Student: Which surface of the target does this nanobody cover? The target is a PglD N-terminal domain-containing protein from Cyclobacterium.

Target sequence: MVIAGAGGHALEVLDVLISKNMASGVLFYDDLSTNTYFQETYPVVKNKEELKLRFEEDPHFIIGVGDCKARRYFHELFESLGGIHLAIHAKSSIVSDFAQLNQTDVFNFCFIGSNVVSGKGTMINSGSQVHHEVQIGQFSNINPGVQLIGKCHIGDNCSIGTGAIVLPKIKIGNNVTVGAGTVVTKDVPDNCTLVGVPGKVIKIA

Starting nanobody: QLQLVESGGGLVQAGGSMRLSCAASRNIITYLMGWHRQAPGKQRELVAKIHDKKPYYADSVKGRFTISRDNTKNTVYLQMNSLKVEDTAVYYCAAQKDGGDKEYWGQGTQVTVSS

The predicted pose of the binder on its target:
């Protein structure tokens, strides 16, 4: 199995894999690294030709980067080289049997409620709570400690900052950045940045 | 819970073709779907799997078998061509939710390839 990226987020992915007894034979990909090994144990693959050959043996990969654009980049690149994108759910998280998570990573100590839907490449980071009937788009980052309250909607390519709170039934559009600690009390249009308590738009892209 | 029911098995002559179906009791769009087989006295082995639109095949069946899925019917298929006596086994449909650990298995369907 190949992990896309060998930086800080890849450390958290590795820890989840170890806890699930899935770390045996894991390789990291990072074409910018000078290191031969990640955590002194796991080989680092640095070129696309070697990566393509590795996918012929085992096509599975997990994304080891946190940034929305980087996650999409690796998903597209690795699939073009023959990879199959897998999600991971940390052992410490509770994910409802009625949730429909499409290639969505769930890190430690999350709660994912009934009838939650999430799109490809989305990441729900440690300590976040996603309550019933929340909808999340593709390649969105739910950063650590976020609370998404029932029936709220998050679009594609969003970054919901650490410790943010999204109130019930709130609709957040696409390409939205919500600053850390923000309390989102009103619907948010596409392509903007929101901060504060209560949340206020401070930038329109 | 997710229930899987295989159909389409039976007796076929070597060189023949057969199509297996696996009907799921609910939406399978977020599931890794696959076919495994167990020949008498052998361990169960992976035959084919499909994640999203990407199939994977065991070397023993590449070029002869095709896995496909129809998410609107919650059904997975295994088209088996150029069958060999060695393909004789009980074939199981399997599902695993992406990211999860829980596996779901059908009851199996017998495929017998006569020489």
């Amino acid at each position: 199995m190949v992990i896309a990226g060998a930086g800080g987020h890849a450390l958290e992915v590795l820890d989840v894999l170890i806890s699930k007894n899935m770390a045996s034979g894991v390789l990291f990909y990072d074409d910018l690294s000078t290191n031969t090994y990640f955590q002194e144990t796991y080989p680092v693959v640095k070129n696309k030709e070697e990566l393509k050959l590795r996918f012929e043996e085992d096509p599975h990969f997990i994304i080891g980067v946190g940034d929305c654009k980087a996650r999409r980049y690796f998903h597209e690149l690795f699939e073009s080289l023959g990879g199959i994108h897998l999600a991971i759910h940390a052992k410490s998280s509770i994910v409802s049997d009625f949730a429909q998570l499409n290639q969505t990573d769930v890190f430690n100590f999350c709660f994912i409620g009934s009838n939650v839907v999430s799109g490809k490449g989305t990441m729900i980071n440690s300590g976040s709570q996603v309550h019933h009937e929340v909808q999340i788009g593709q390649f969105s980052n739910i950063n650590p400690g976020v609370q998404l309250i029932g029936k709220c909607h998050i679009g594609d390519n969003c970054s919901i900052g650490t410790g943010a709170i999204v109130l019930p039934k709130i609709k957040i559009g696409n390409n939205v950045t919500v600053g850390a600690g923000t309390v989102v009390t009103k619907d948010v249009p596409d392509n903007c940045t929101l901060v504060g308590v209560p949340g206020k738009v401070i930038k329109i892209a | 819970q997710l229930q899987l029911v295989e159909s389409g098995g039976g007796l076929v002559q070597a060189g023949g073709s057969m199509r297996l179906s696996c009907a799921a009791s609910r939406n399978i769009i977020t599931y890794l779907m696959g076919w495994h087989r167990q020949a008498p006295g052998k361990q169960r082995e992976l035959v084919a799997k499909i994640h999203d639109k990407k199939p994977y095949y065991a070397d023993s069946v590449k070029g002869r078998f095709t896995i496909s899925r129809d998410n609107t019917k919650n059904t997975v298929y295994l088209q088996m061509n150029s069958l060999k006596v060695e393909d004789t086994a009980v074939y199981y449909c399997a599902a695993q939710k992406d990211g999860g650990d829980k596996e779901y298995w059908g009851q199996g369907t017998q495929v017998t390839v006569s020489s």

Tutor: It covers a patch made mostly of loops, with some helical residues and a histidine on a strand. All structures and binding changes here are computational predictions, not observations. Numbering is sequential along each chain, with no antibody scheme.

Student: With the start as our working design, what do Asp98→Glu and Gly100→Pro in CDR3 do?

Tutor: Predicted affinity is far lower. Asp98 originally rests against target Ala87 and hydrogen-bonds to the backbone of Ala87 and Gln103, while Gly100 only grazes target His89. The variant cannot be placed reliably, so its contacts are unknown. Either the longer acid or the rigid proline could disturb the loop.

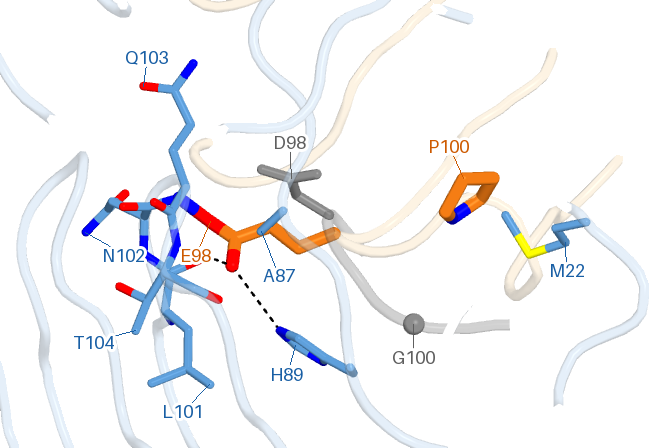
Asp98→Glu and Gly100→Pro, with old side chains gray, new ones orange, and target residues including Ala87, His89 and Gln103 blue. Dashes in these pictures mark polar contacts in a single prediction; the text goes by what most predictions agree on, which may be fewer bonds.

Student: What about His51→Tyr with Lys54→Tyr in CDR2?

Tutor: This design underperforms in silico. His51 hydrogen-bonds to the target backbone at His85 and touches Gln103; Lys54 lies against target Glu79 and bonds to its backbone. No dependable pose emerges with the two tyrosines, and their effects cannot be separated here.

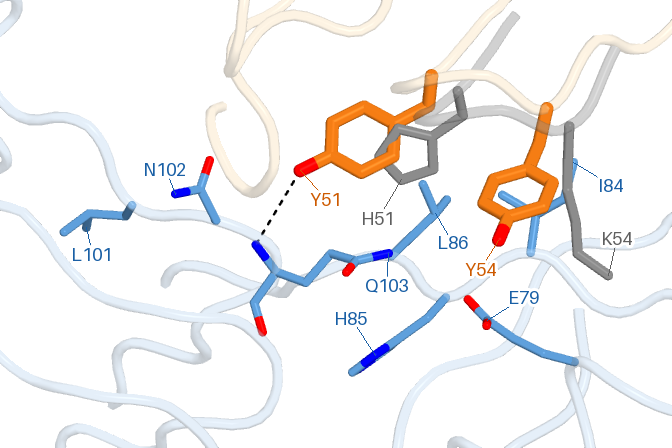
His51→Tyr and Lys54→Tyr near target Glu79, Ile84, His85 and Gln103.

Student: And Lys54→Thr with Gly99→Tyr?

Tutor: The calculation strongly disfavors the pair. In the working design, Gly99 makes a backbone-to-backbone hydrogen bond with target His89. The new arrangement is uncertain, but a ring might crowd that close approach, and threonine may be too short to reach target Glu79.

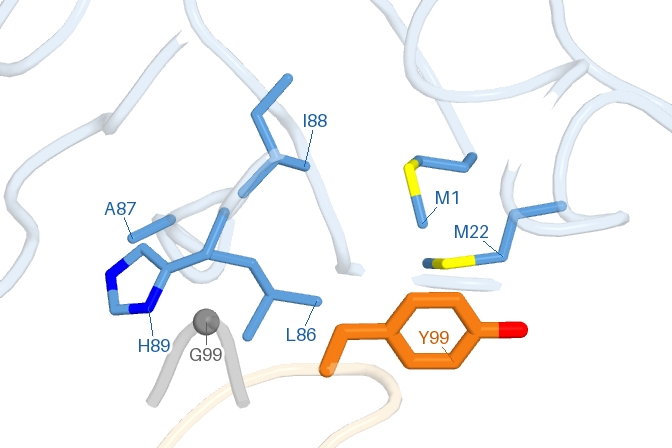
Gly99→Tyr laid onto the earlier pose, near target Met22, Leu86, Ile88 and His89.

Student: How does Gly99→Asp fare alone?

Tutor: It comes out far behind in the prediction, with no trustworthy pose. This isolates position 99. The loop probably needs glycine's small size or unusual backbone freedom where it passes target His89, although the added charge could also matter.

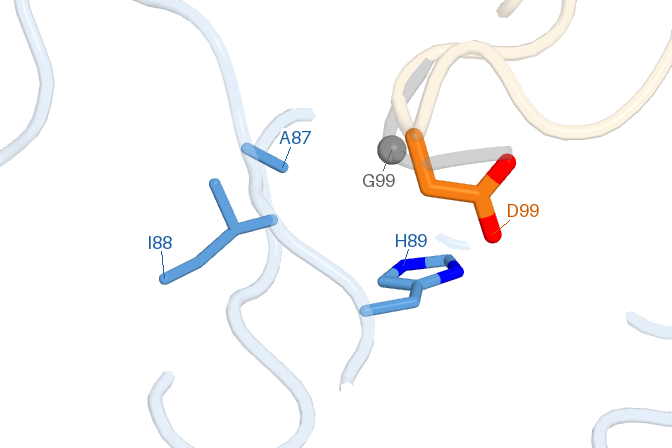
Gly99→Asp laid onto the earlier pose, beside target Ala87, Ile88 and His89.

Student: What happens with Gly99→Ile and Gly100→Thr?

Tutor: They are expected to reduce affinity sharply. Two flexible glycines beside target His89 become branched residues that restrict the backbone. The new contacts are unresolved, but the result suggests that bulk or stiffness can harm this turn without any added charge.

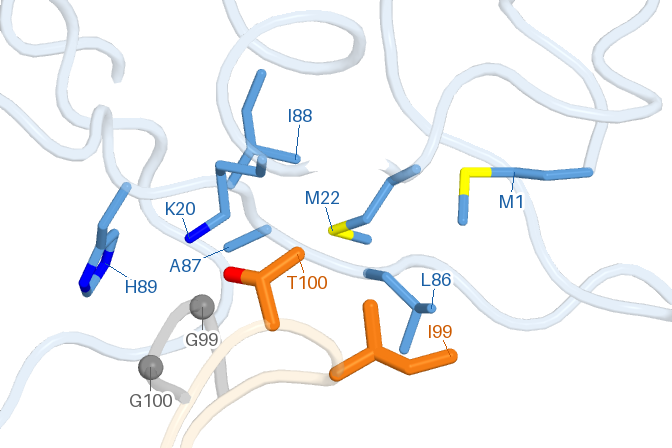
Gly99→Ile and Gly100→Thr laid onto the earlier pose, near target Lys20, Ile88 and His89.

Student: Back in CDR2, what does Tyr56→His do?

Tutor: Predicted affinity is about the same, so the working design keeps tyrosine. Both rings lean on target Pro59. Flat rings often sit well against proline, and either seems adequate here.

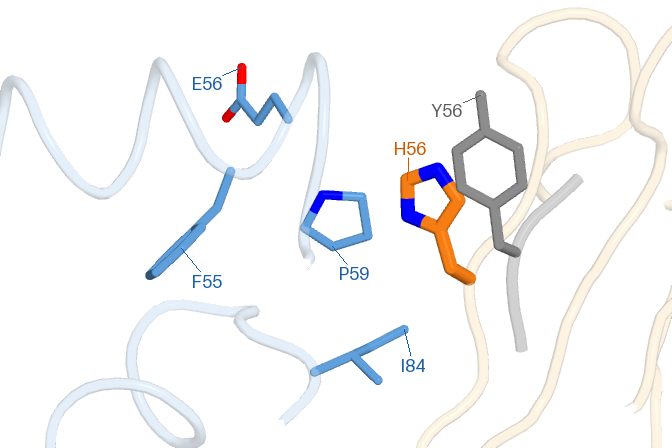
Tyr56→His beside target Phe55, Glu56, Pro59 and Ile84.

Student: And Thr30→Gln with Asp98→His?

Tutor: That combination is disfavored by the calculation. Thr30 in CDR1 nestles against target Gln100, Leu101 and Asn102. Glutamine may fit there less neatly, or histidine may fail to reproduce Asp98's bonds to the target backbone. With two substitutions and no reliable pose, the cause stays open.

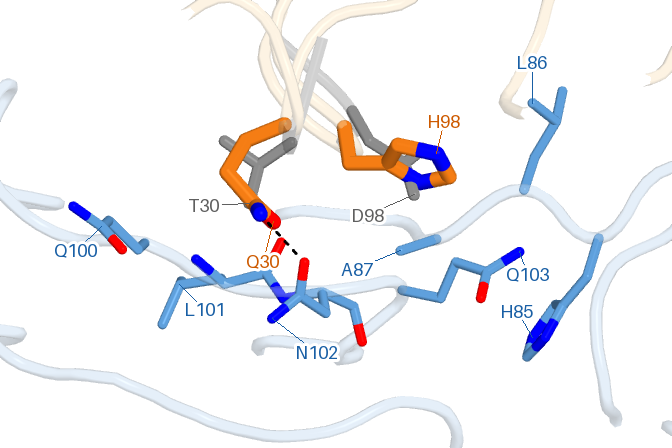
Thr30→Gln and Asp98→His near target Ala87, Gln100, Leu101 and Asn102.

Student: What does Asp98→Glu do by itself?

Tutor: It underperforms in silico, and its placement is uncertain. The charge is preserved but the side chain gains a carbon, so the bonds to target Ala87 and Gln103 plausibly depend on aspartate's reach. The loss is smaller than with Gly100→Pro included, suggesting that the proline adds a cost.

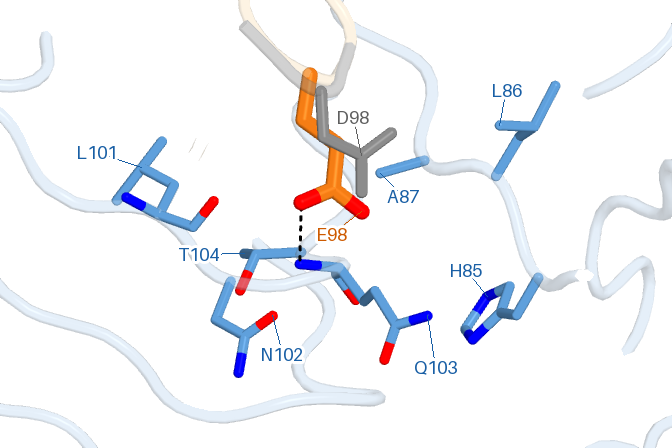
Asp98→Glu near target Leu86, Ala87 and Gln103.

Student: And Asp98→Lys?

Tutor: Predicted affinity is much lower, and no convincing pose is found. Aspartate can accept hydrogen bonds from the target's backbone NH groups. Lysine's long, positive side chain cannot, which may explain why it suits this site so poorly.

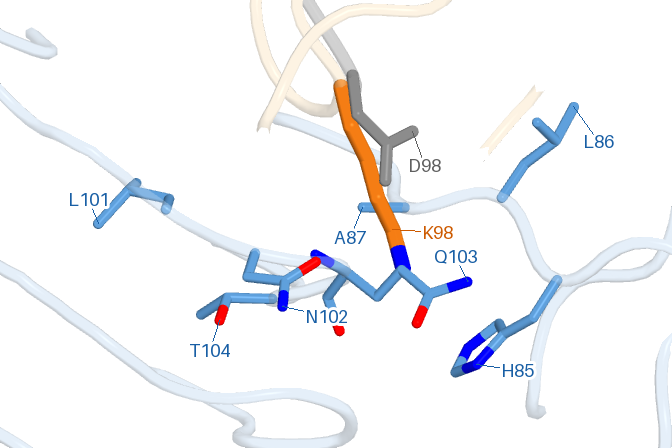
Asp98→Lys laid onto the earlier pose, near target Leu86, Ala87 and Gln103.

Student: How does Lys54→Arg compare?

Tutor: It comes out roughly level in the prediction, and lysine stays. Arginine keeps the contact and backbone bond with target Glu79, adding a salt bridge to it and a hydrogen bond to the backbone of target Gly83. The cost of ordering this side chain and removing its water may offset those additions.

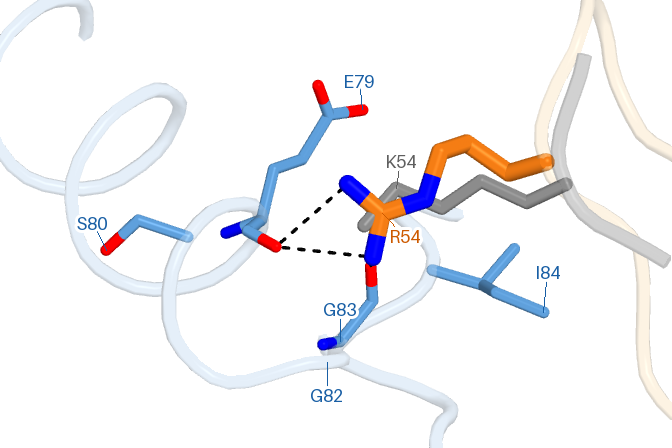
Lys54→Arg beside target Glu79, Gly83 and Ile84.

Student: What about Lys49→Thr, also in CDR2?

Tutor: It outperforms the start in silico and becomes the working design. Lys49 touches and hydrogen-bonds to target His60, whereas threonine makes no lasting contact with the target. The contacts do not explain the gain.

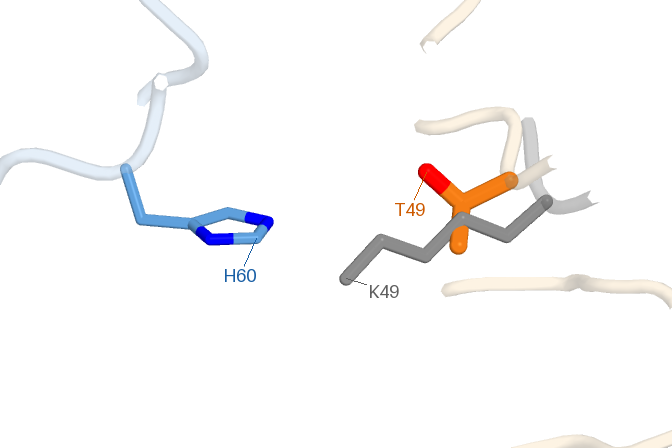
Lys49→Thr near target His60.

Student: On that background, what do Asp98→Met and Gly100→Thr do?

Tutor: The design falls far behind in the prediction and has no dependable pose. Methionine lacks the carboxylate that suits the target backbone at Ala87, and threonine may constrain the turn near target His89. Either could contribute.

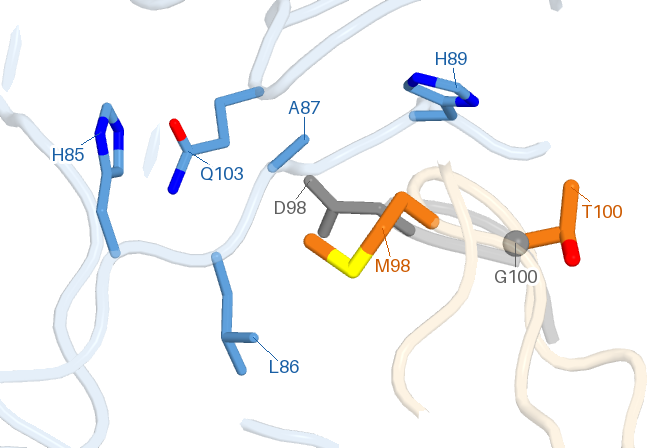
Asp98→Met and Gly100→Thr laid onto the earlier pose, near target Ala87, His89 and Gln103.

Student: What about His51→Tyr with Tyr56→Phe?

Tutor: The pair is expected to enhance affinity, and both join Thr49 in the working design. His51 touches target Ile84 and bonds to the His85 backbone; Tyr51 gives up that bond and lies against target Ile84, Leu86 and Gln103. Phe56 retains target Pro59 and also reaches Glu57. Nearby, binder Asp52 gains a hydrogen bond to target Gln103 but approaches the like-charged Glu79.

Broader nonpolar contact may be the benefit, though neither substitution is isolated. Tyr51 also appears in the disfavored design with Lys54→Tyr, so it is no guarantee of improvement.

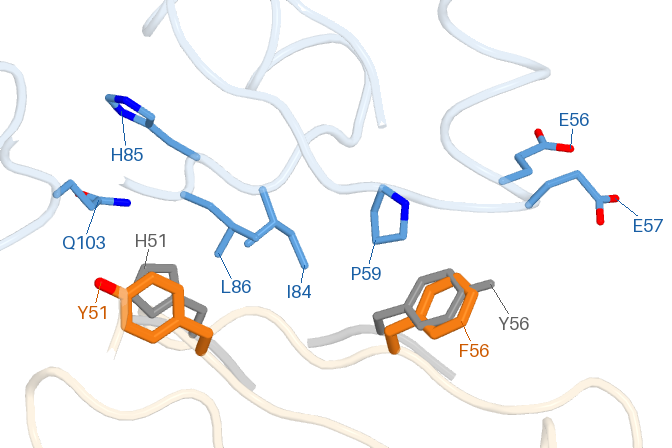
His51→Tyr and Tyr56→Phe with target Glu57, Pro59, Ile84, Leu86 and Gln103.

Student: And Thr49→Lys with Pro55→Ala?

Tutor: Predicted affinity is higher, and the working design takes both. The restored Lys49 bonds to target His60 again and rests against it and Pro59. Binder Pro55 has no persistent target contact, and Ala55 only brushes target Ile84. Binder Asp52 trades its bond to target Gln103 for a salt bridge with Lys120, and binder Lys54 regains its bond to the target's Glu79 backbone. Binder Gly99 loses its backbone bond to target His89.

Removing proline may let CDR2 settle differently, which could explain why lysine is now acceptable at 49, but the substitutions cannot be credited separately.

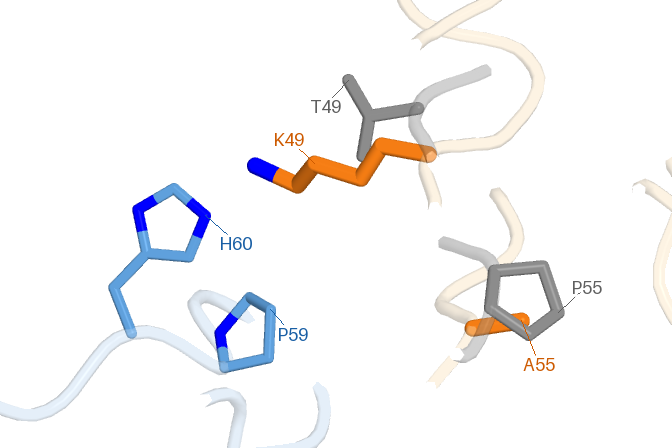
Thr49→Lys and Pro55→Ala with target Pro59 and His60.

Student: What do Lys54→Glu and Asp98→Val do?

Tutor: They are heavily disfavored by the calculation. In the working design, Asp98 sits against target Leu86 and Ala87 and bonds to the Ala87 backbone, which valine's side chain cannot do. Glutamate at 54 might also repel target Glu79, the lysine's partner. Both are inferences, since the variant's pose is uncertain.

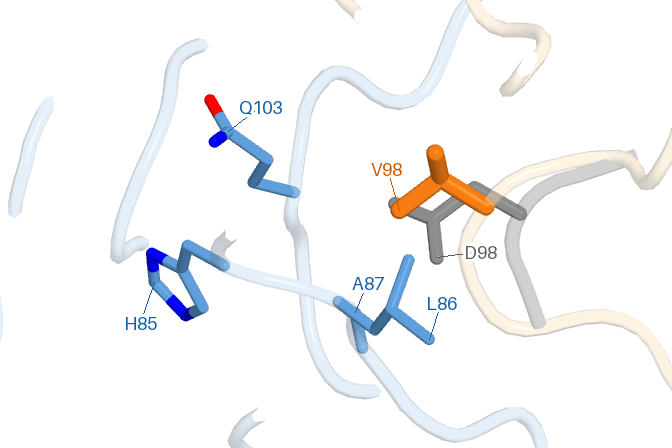
Asp98→Val near target His85, Leu86, Ala87 and Gln103.

Student: And Asp98→Thr with Gly99→Tyr?

Tutor: This design underperforms by a wide margin in silico. Thr98 touches target Ala87 and His89 but lacks aspartate's hydrogen bond. Where Gly99 merely skims the surface, Tyr99 presses against target Met1, Leu17, Met22, Ile62, Leu86 and Ile88, with a backbone bond to Ala87. Binder Leu32 gains contact with target His60 and Leu86, and binder Asp52 leaves target Glu79. Binder Tyr51 bonds to the target's Gln103 backbone but loses Ile84 and Leu86.

The binder seems to shift to accommodate the ring, perhaps sacrificing more at positions 51 and 98 than the new hydrophobic contacts repay.

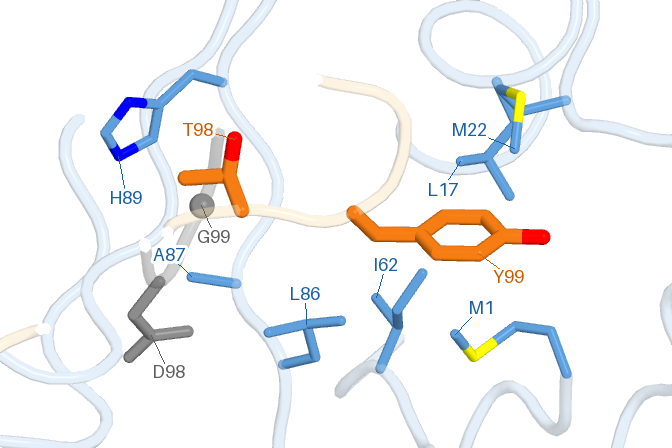
Asp98→Thr and Gly99→Tyr, with the old binder laid onto the new pose, near target Met22, Ile62, Leu86 and Ala87.

Student: Which design ranks highest overall?

Tutor: The one carrying His51→Tyr, Pro55→Ala and Tyr56→Phe, with lysine at 49 as in the start. It comes out far ahead of the start in the prediction, and its interface is modelled with moderate confidence.

Its sequence: QLQLVESGGGLVQAGGSMRLSCAASRNIITYLMGWHRQAPGKQRELVAKIYDKKAFYADSVKGRFTISRDNTKNTVYLQMNSLKVEDTAVYYCAAQKDGGDKEYWGQGTQVTVSS

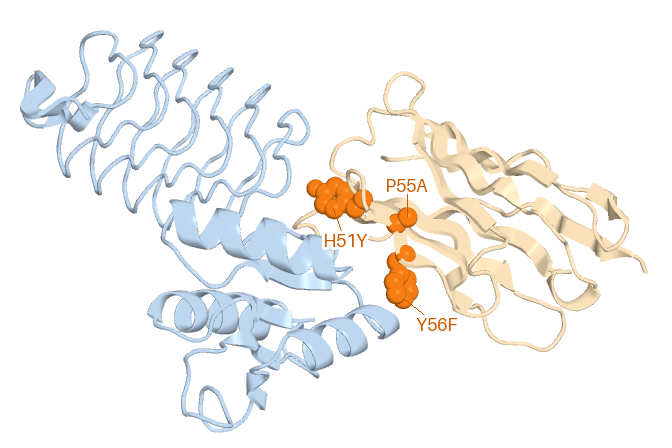
The whole final complex, with the target pale blue, the binder pale orange and side chains that differ from the start as orange spheres.

Student: So what does this target want from a binder?

Tutor: In CDR3, the predictions favor a short hydrogen-bond acceptor, Asp98, against the target's Ala87 backbone, followed by a small, flexible Gly99. Every design replacing either is disfavored. Keeping Gly100 looks prudent, though it never changes alone.

In CDR2, they favor the combination of Tyr51 over target Ile84 and Leu86, a ring at 56 against target Pro59, and Ala55 alongside Lys49. Lysine and arginine serve about equally at 54, beside target Glu79. Binder Ile29 and Thr30 meet the target loop around Gln100, and binder Asp101 forms a salt bridge with target Lys20, though their individual worth is untested.

The predictions argue against lengthening or removing the acid at 98, adding bulk to the glycine turn, and choosing a substitution just because it makes more contacts.